A minibinder against a sedge DUF538 protein

The target was a DUF538 domain-containing protein from Cyperoideae, and the sequence used may represent just one domain of it. Every structure and binding effect described here was computed rather than measured.

Target sequence: MAQLIESNRAGAEVFTGHNVCKQKTVDILAQNHLPRALLSVGDIEELGYNRSSGFLWIKSKKDSTHSFKKIGKTVSYAKEVTAFVHDKKMTNLSGVKVKELMIWIPLSGMAIEDPEGKKLSFSTAVGAGKTFAVDAFDE

Starting design: QSKAEHEEYAPIILAYAAAQPEEGLSDLIANTERAYRQSRREGNFDLAEVHEDMLREMRAELRRLQQ

The predicted pose of the binder on its target:
């Protein structure tokens, strides 16, 4: 993880401060047609985004959680969250877990793959998981 | 949590478990054991039964990895 961040740091835009990093994260997700709240990390210290590779990283002071109330799911974010962000999807997602049946399960990606762009799926290392309405993430 | 919700998510977790290497599967088993004890303590016996069934499958998988 640290090696991947360092290899992508050259040519990346790097931001510091929670409010700046949060807004930039929102902008990057929106620019890629993803719901703005998908990476609602707390206490962000640094955000980096390499536009040529699509690589994004978020460093925070501590683990945080976020509740997506409309789908009844809680997600946790580690102190380092990384992903490749592309149009309508995040791949190689690291540092994000979803709580299922009281068990934290790591996510490997999130994607909108239906033709009408109305369903977002969470995926794990073994493939696509549950899907949800895209507008359920606009809280 | 509804029974239908338990039935929907347990296979997803088990599929994830089947793809884990031995150390990752052992960690997942430990986490599921903690969830089992917590669901029992809370009186959520339907969920505890789901945890017990998942543990049976995960432990069987761990034995296969150790052969």
């Amino acid at each position: 993880m640290a090696q991947l961040i360092e290899s992508n740091r050259a040519g990346a835009e790097v931001f510091t401060g929670h409010n700046v990093c949060k807004q930039k994260t929102v902008d990057i997700l929106a620019q890629n047609h993803l719901p703005r709240a998908l990476l609602s990390v707390g206490d962000i210290e640094e955000l980096g985004y390499n536009r040529s590779s699509g690589f994004l990283w978020i460093k925070s002071k501590k683990d945080s959680t976020h509740s997506f109330k409309k789908i009844g799911k809680t997600v946790s974010y580690a102190k380092e969250v990384t992903a490749f962000v592309h149009d309508k999807k995040m791949t190689n997602l690291s540092g994000v877990k979803v709580k299922e049946l009281m068990i934290w399960i790591p996510l490997s990606g999130m994607a909108i793959e239906d033709p009408e762009g109305k369903k977002l799926s969470f995926s794990t290392a073994v493939g696509a998981g549950k899907t949800f309405a895209v507008d359920a993430f606009d809280e | 949590q509804s029974k239908a919700e338990h039935e929907e998510y347990a296979p997803i977790i088990l599929a994830y478990a089947a793809a884990q290497p031995e150390e990752g599967l052992s960690d997942l088993i430990a986490n599921t054991e903690r969830a089992y004890r917590q669901s029992r303590r809370e009186g959520n016996f339907d969920l505890a039964e789901v945890h017990e069934d998942m543990l049976r499958e995960m432990r069987a998988e761990l034995r296969r990895l150790q052969q």

The starting design was a 67-residue minibinder whose three helices gathered around the target's L101 and M102, two loop residues flanked by strands. On helix 1, H6, Y9 and I13 met the target's L101, E8 formed a salt bridge with K130, Y9 hydrogen-bonded to K73, and Y16 lay against I105 and P106. Helix 2 set T32 against the target's I103, and A35 and Q38 against M102. Helix 3 reached the same loop through L47, H51 and M54.

1. The first substitution, E61Q, removed a negative charge from a helix 3 position that had no lasting contact with the target. It was predicted to improve binding, and the variant became the working design. The glutamine stayed clear of the target too, so the contacts do not explain the gain.

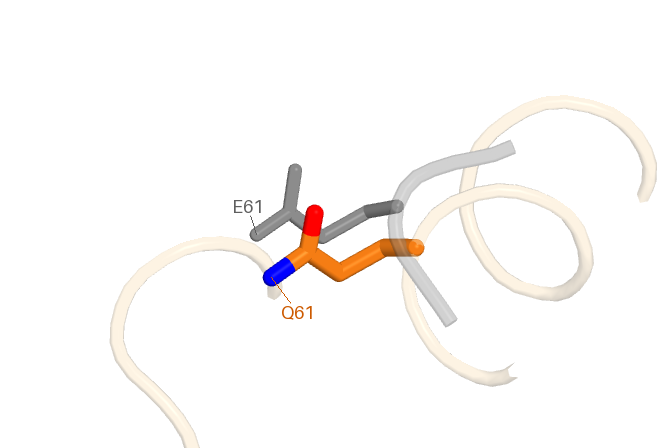
E61Q, with the old side chain in gray and the new in orange; target residues, blue in the close-ups, are too distant to appear here. Each close-up shows one of several predicted models, with close polar atoms joined by dashes; the description keeps to bonds found in a majority of the models.

2. L47R put an arginine on helix 3, where the leucine rested against the target's L101 and M102. The change was predicted to be neutral and was not kept. The arginine held on to M102 but lost L101, while the binder's I13 picked up the target's I103, which may have offset the loss.

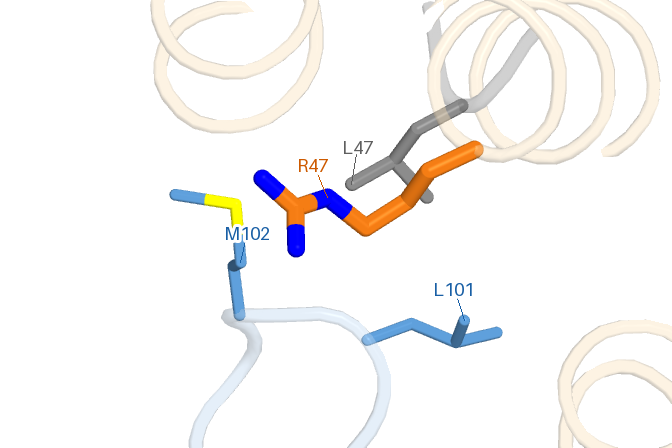
L47R beside the target's L101 and M102.

3. H6Y replaced a helix 1 histidine that leaned on the target's L101. The calculation favored it, and it was carried forward. The tyrosine met the same leucine, and the binder's S39 now reached the target's M102. A larger aromatic ring probably covers the nonpolar leucine better than histidine does.

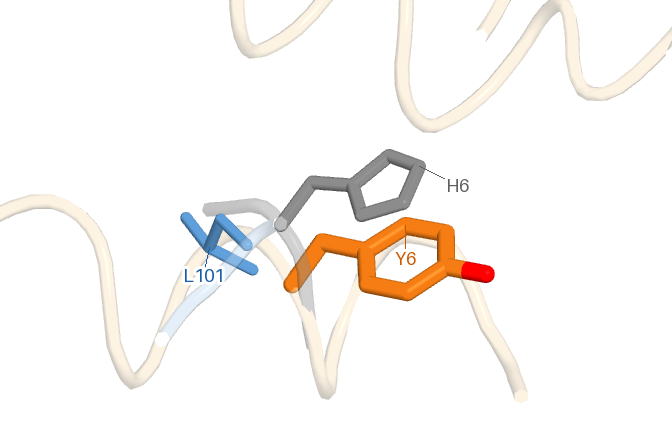
H6Y next to the target's L101.

4. I12E introduced an acid on helix 1, where the isoleucine lay along the target's K130. Predicted binding was about the same, so the isoleucine stayed. The glutamate only grazed G129 and K130, forming no salt bridge. Elsewhere, the binder's Y16 gained the target's A125, and S39 lost M102. Placing opposite charges near each other does not guarantee that they will pair.

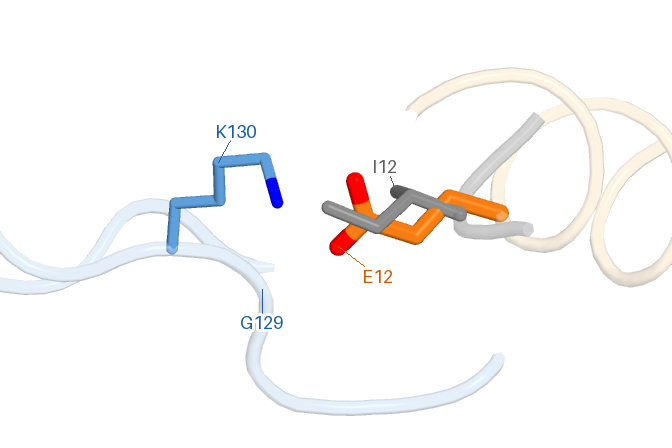
I12E with the target's G129 and K130.

5. A10I enlarged a helix 1 alanine that just brushed the target's L101. It was expected to hurt binding and was dropped. The isoleucine found no stable contact, and the binder's I13 lost the target's E100. The branched side chain may have nudged the helix out of position.

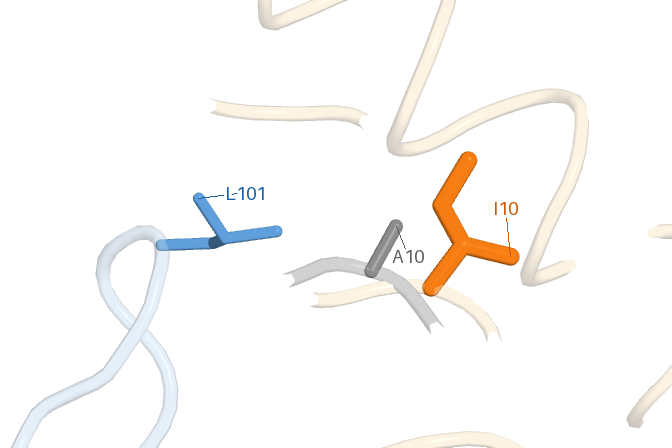
A10I near the target's L101.

6. E42H changed a helix 2 glutamate at the edge of the interface, in light contact with the target's M102. The calculation disfavored the variant, and it was set aside. The histidine did not engage the target, and the binder's S39 slipped off M102. That contact also disappeared in the neutral variant 4, so it is unlikely to be the whole explanation.

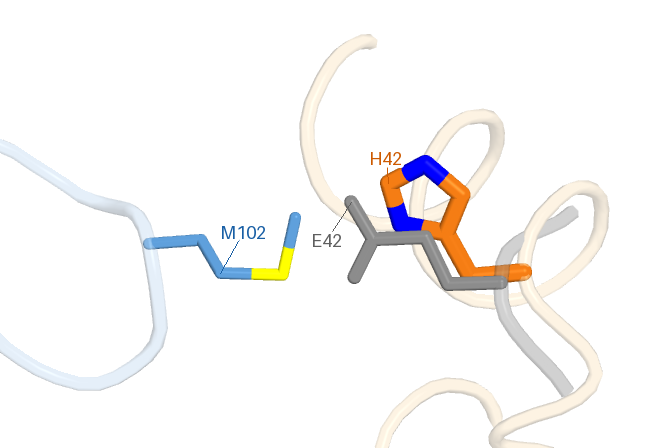
E42H and the target's M102.

7. I13K placed a lysine in helix 1, where the isoleucine nestled among the target's E100, L101 and I105. It was predicted to destabilize the complex severely and was rejected. No reliable bound arrangement emerged. Despite the nearby acid E100, this site probably needs nonpolar packing, and partly burying a charge there would be costly.

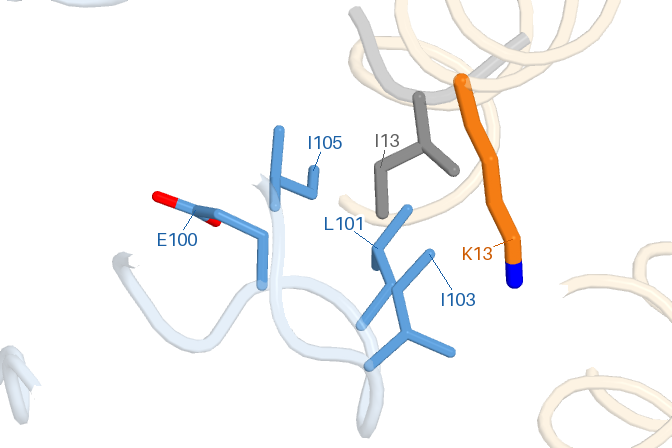
I13K with the target's E100, L101, I103 and I105.

8. E42W swapped the glutamate skimming the target's M102 for a tryptophan. The substitution was predicted to be neutral, leaving the working design unchanged. The indole ring settled against M102 as the binder's S39 lost it, so one contact may simply have replaced another.

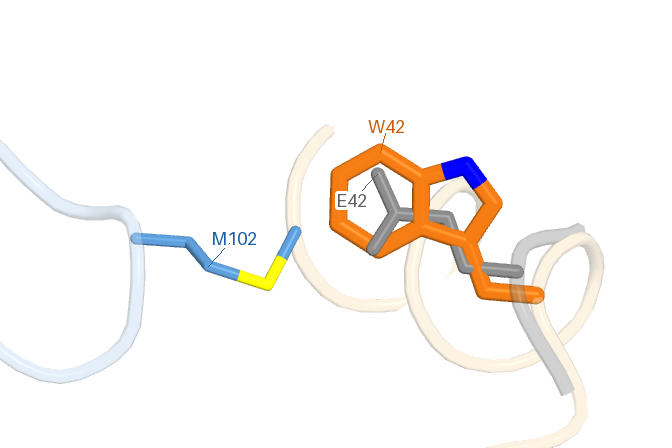
E42W beside the target's M102.

9. H51Q altered the helix 3 histidine that hydrogen-bonded to the backbone of the target's L101. It was predicted to impair binding and was not adopted. The glutamine preserved that bond, although the binder's S39 again lost M102. The bond alone was apparently not enough, and the histidine ring may have contributed through its shape.

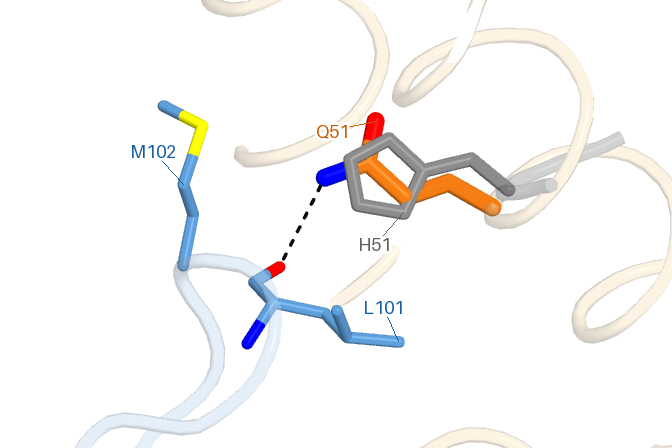
H51Q at the target's L101 and M102.

10. Y16M replaced the helix 1 tyrosine lying over the target's I105 and P106. The calculation strongly disfavored it, and the tyrosine stayed. The methionine kept both partners and added T124 and V126, and the binder's A15 also reached V126. However, the binder's I12 lost K130, and I13 lost E100. A flexible chain may be a poor stand-in for a flat ring against proline, and the new contacts seem to have come at the expense of others along the helix.

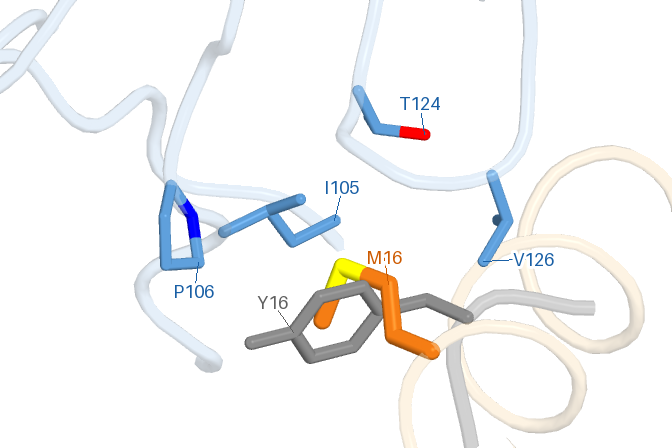
Y16M among the target's I105, P106, T124 and V126.

11. H51S put a serine in place of the histidine bonded to the target's L101 backbone. It was predicted to be highly deleterious and was discarded. The binder could no longer be placed on the target with confidence. Taken with H51Q, this suggests that the position needs to be filled, and that a small polar side chain does so especially poorly.

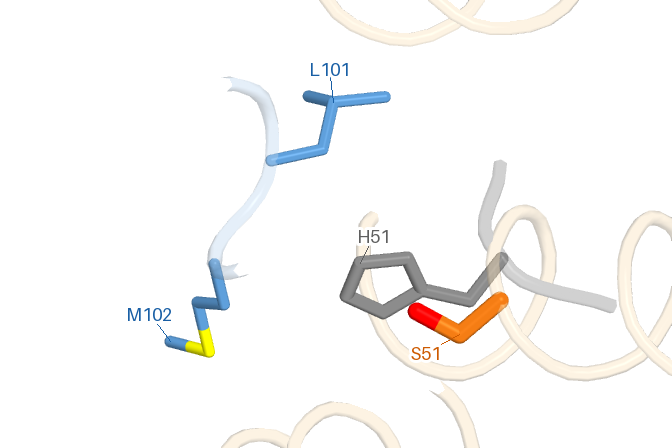
H51S with the target's L101 and M102.

12. N31D turned a helix 2 asparagine, which had no regular partner on the target, into an aspartate. It was predicted to stabilize the complex and joined the working design. The aspartate made only glancing contact with the target's I103, too little to account for the result. An effect on charge balance or on the binder's own helices is possible.

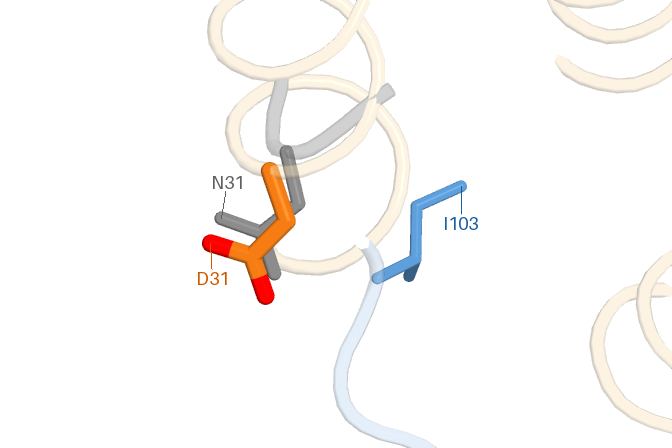
N31D near the target's I103.

13. P11E/Q20M/S39V/Q61R changed one position in each helix and one in a loop. Of the old residues, only S39 engaged the target, at M102. The combination was expected to hurt binding, and none of it was kept. The valine hardly reached M102, and the other new residues stayed off the target. The binder's L47 lost M102, while H51 gained packing against L101. Poorer coverage of M102 is a plausible cause, but no single substitution can be blamed.

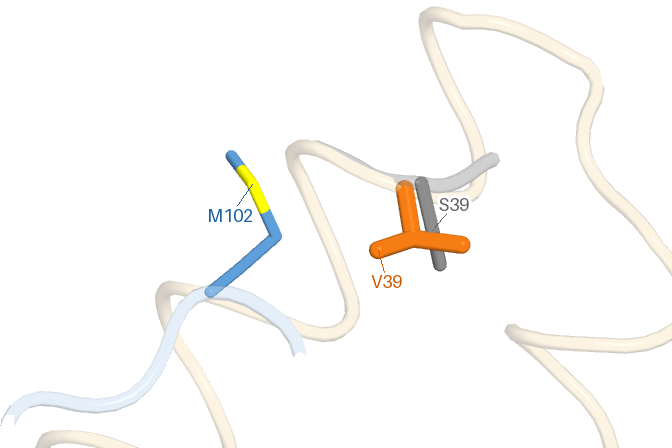
S39V beside the target's M102.

14. E7R/P11A/H51L/E57V combined substitutions on helices 1 and 3. Only H51 had a steady contact, its hydrogen bond to the target's L101 backbone. The set was predicted to be beneficial and became the working design. The leucine gave up that bond and lightly touched L101 and I103, while the binder's A35 gained I103. Leucine may supply nonpolar bulk that glutamine and serine lacked, and removing a proline may have steadied helix 1, but the credit belongs to the four together.

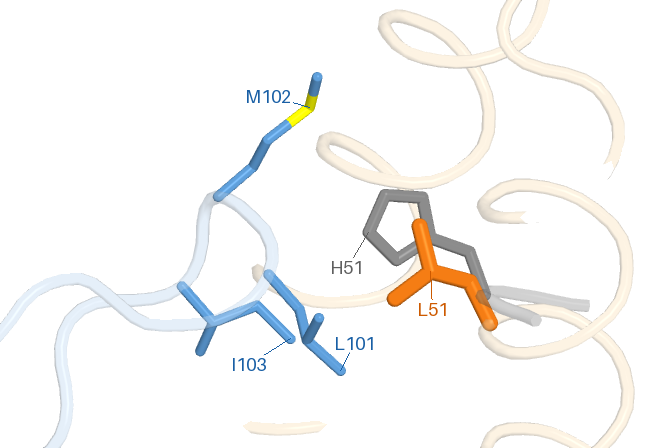
H51L with the target's L101, M102 and I103.

15. L47V shortened the helix 3 leucine that spanned the target's L101 and M102. It was predicted to impair binding greatly, so the leucine was retained. The valine scarcely reached either partner, and on helix 2, A35 lost the target's I103 and S39 lost M102. Since the long arginine had been tolerated in an earlier working design, reach seems to matter here more than hydrophobicity alone.

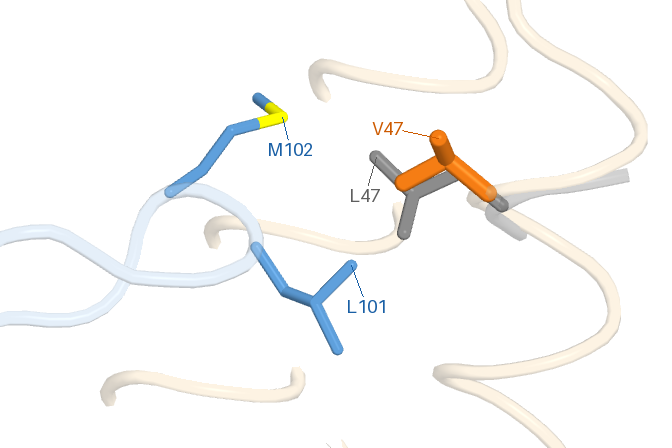
L47V facing the target's L101 and M102.

16. A11E/A35F/Q38E/M54I involved all three helices. A11 had no steady partner, but A35 sat against the target's M102 and I103, Q38 against M102, and M54 against L101. The variant was heavily disfavored by the calculation and was not carried forward. It yielded no dependable model of the complex. A phenylalanine may not fit where alanine sat so close to the target, though any of the substitutions could have contributed.

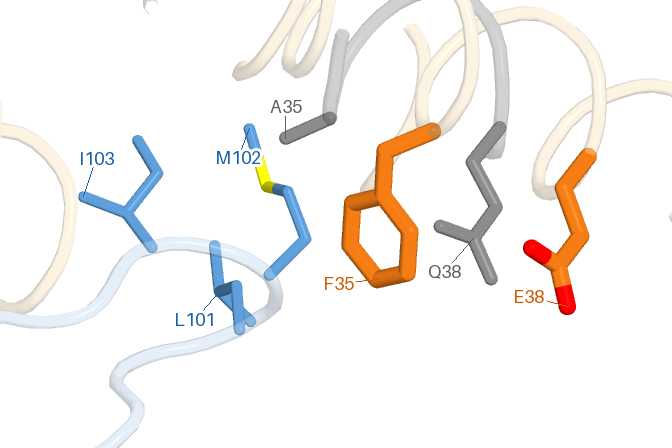
A35F and Q38E with the target's L101, M102 and I103.

The best design overall was variant 14, which carried H6Y/E7R/P11A/N31D/H51L/E57V/E61Q relative to the start. It was predicted to bind far better than the starting design, and its interface was modelled with confidence.

Final design: QSKAEYREYAAIILAYAAAQPEEGLSDLIADTERAYRQSRREGNFDLAEVLEDMLRVMRAQLRRLQQ

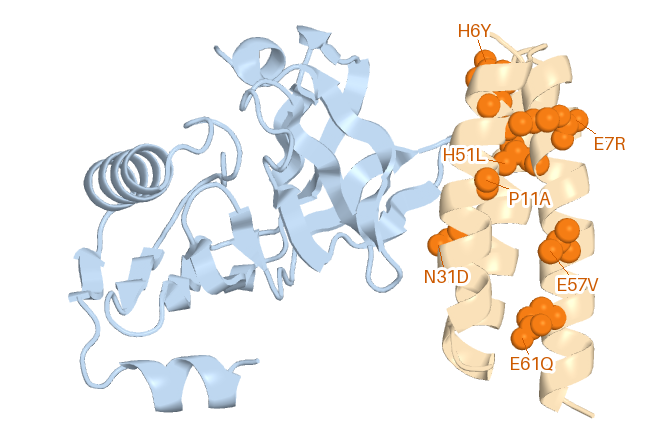
The final complex, with the target in pale blue, the binder in pale orange and the side chains that differ from the start as orange spheres.

Against this target, the predictions favor a binder that surrounds L101, M102 and I103 with well-fitted, mostly nonpolar side chains. On helix 1, that means tyrosine at 6 against the target's L101, isoleucine at 13 between L101 and I105, and an aromatic ring at 16 over P106. The binder's E8 and Y9 kept their polar links to the target's K130 and K73, though neither was varied. On helix 2, T32, A35, Q38 and S39 cover the target's M102 and I103. On helix 3, position 47 needs enough length to reach the loop, M54 rests on L101, and position 51 appears to need bulk more than a hydrogen bond.

The predictions argue against lysine at binder position 13, methionine at 16, a bulky branched residue at 10, histidine at 42, a short side chain at 47, and serine or glutamine at 51. They also caution against judging a design by its contacts alone, since some favored substitutions lay outside the interface and several new contacts brought no predicted benefit.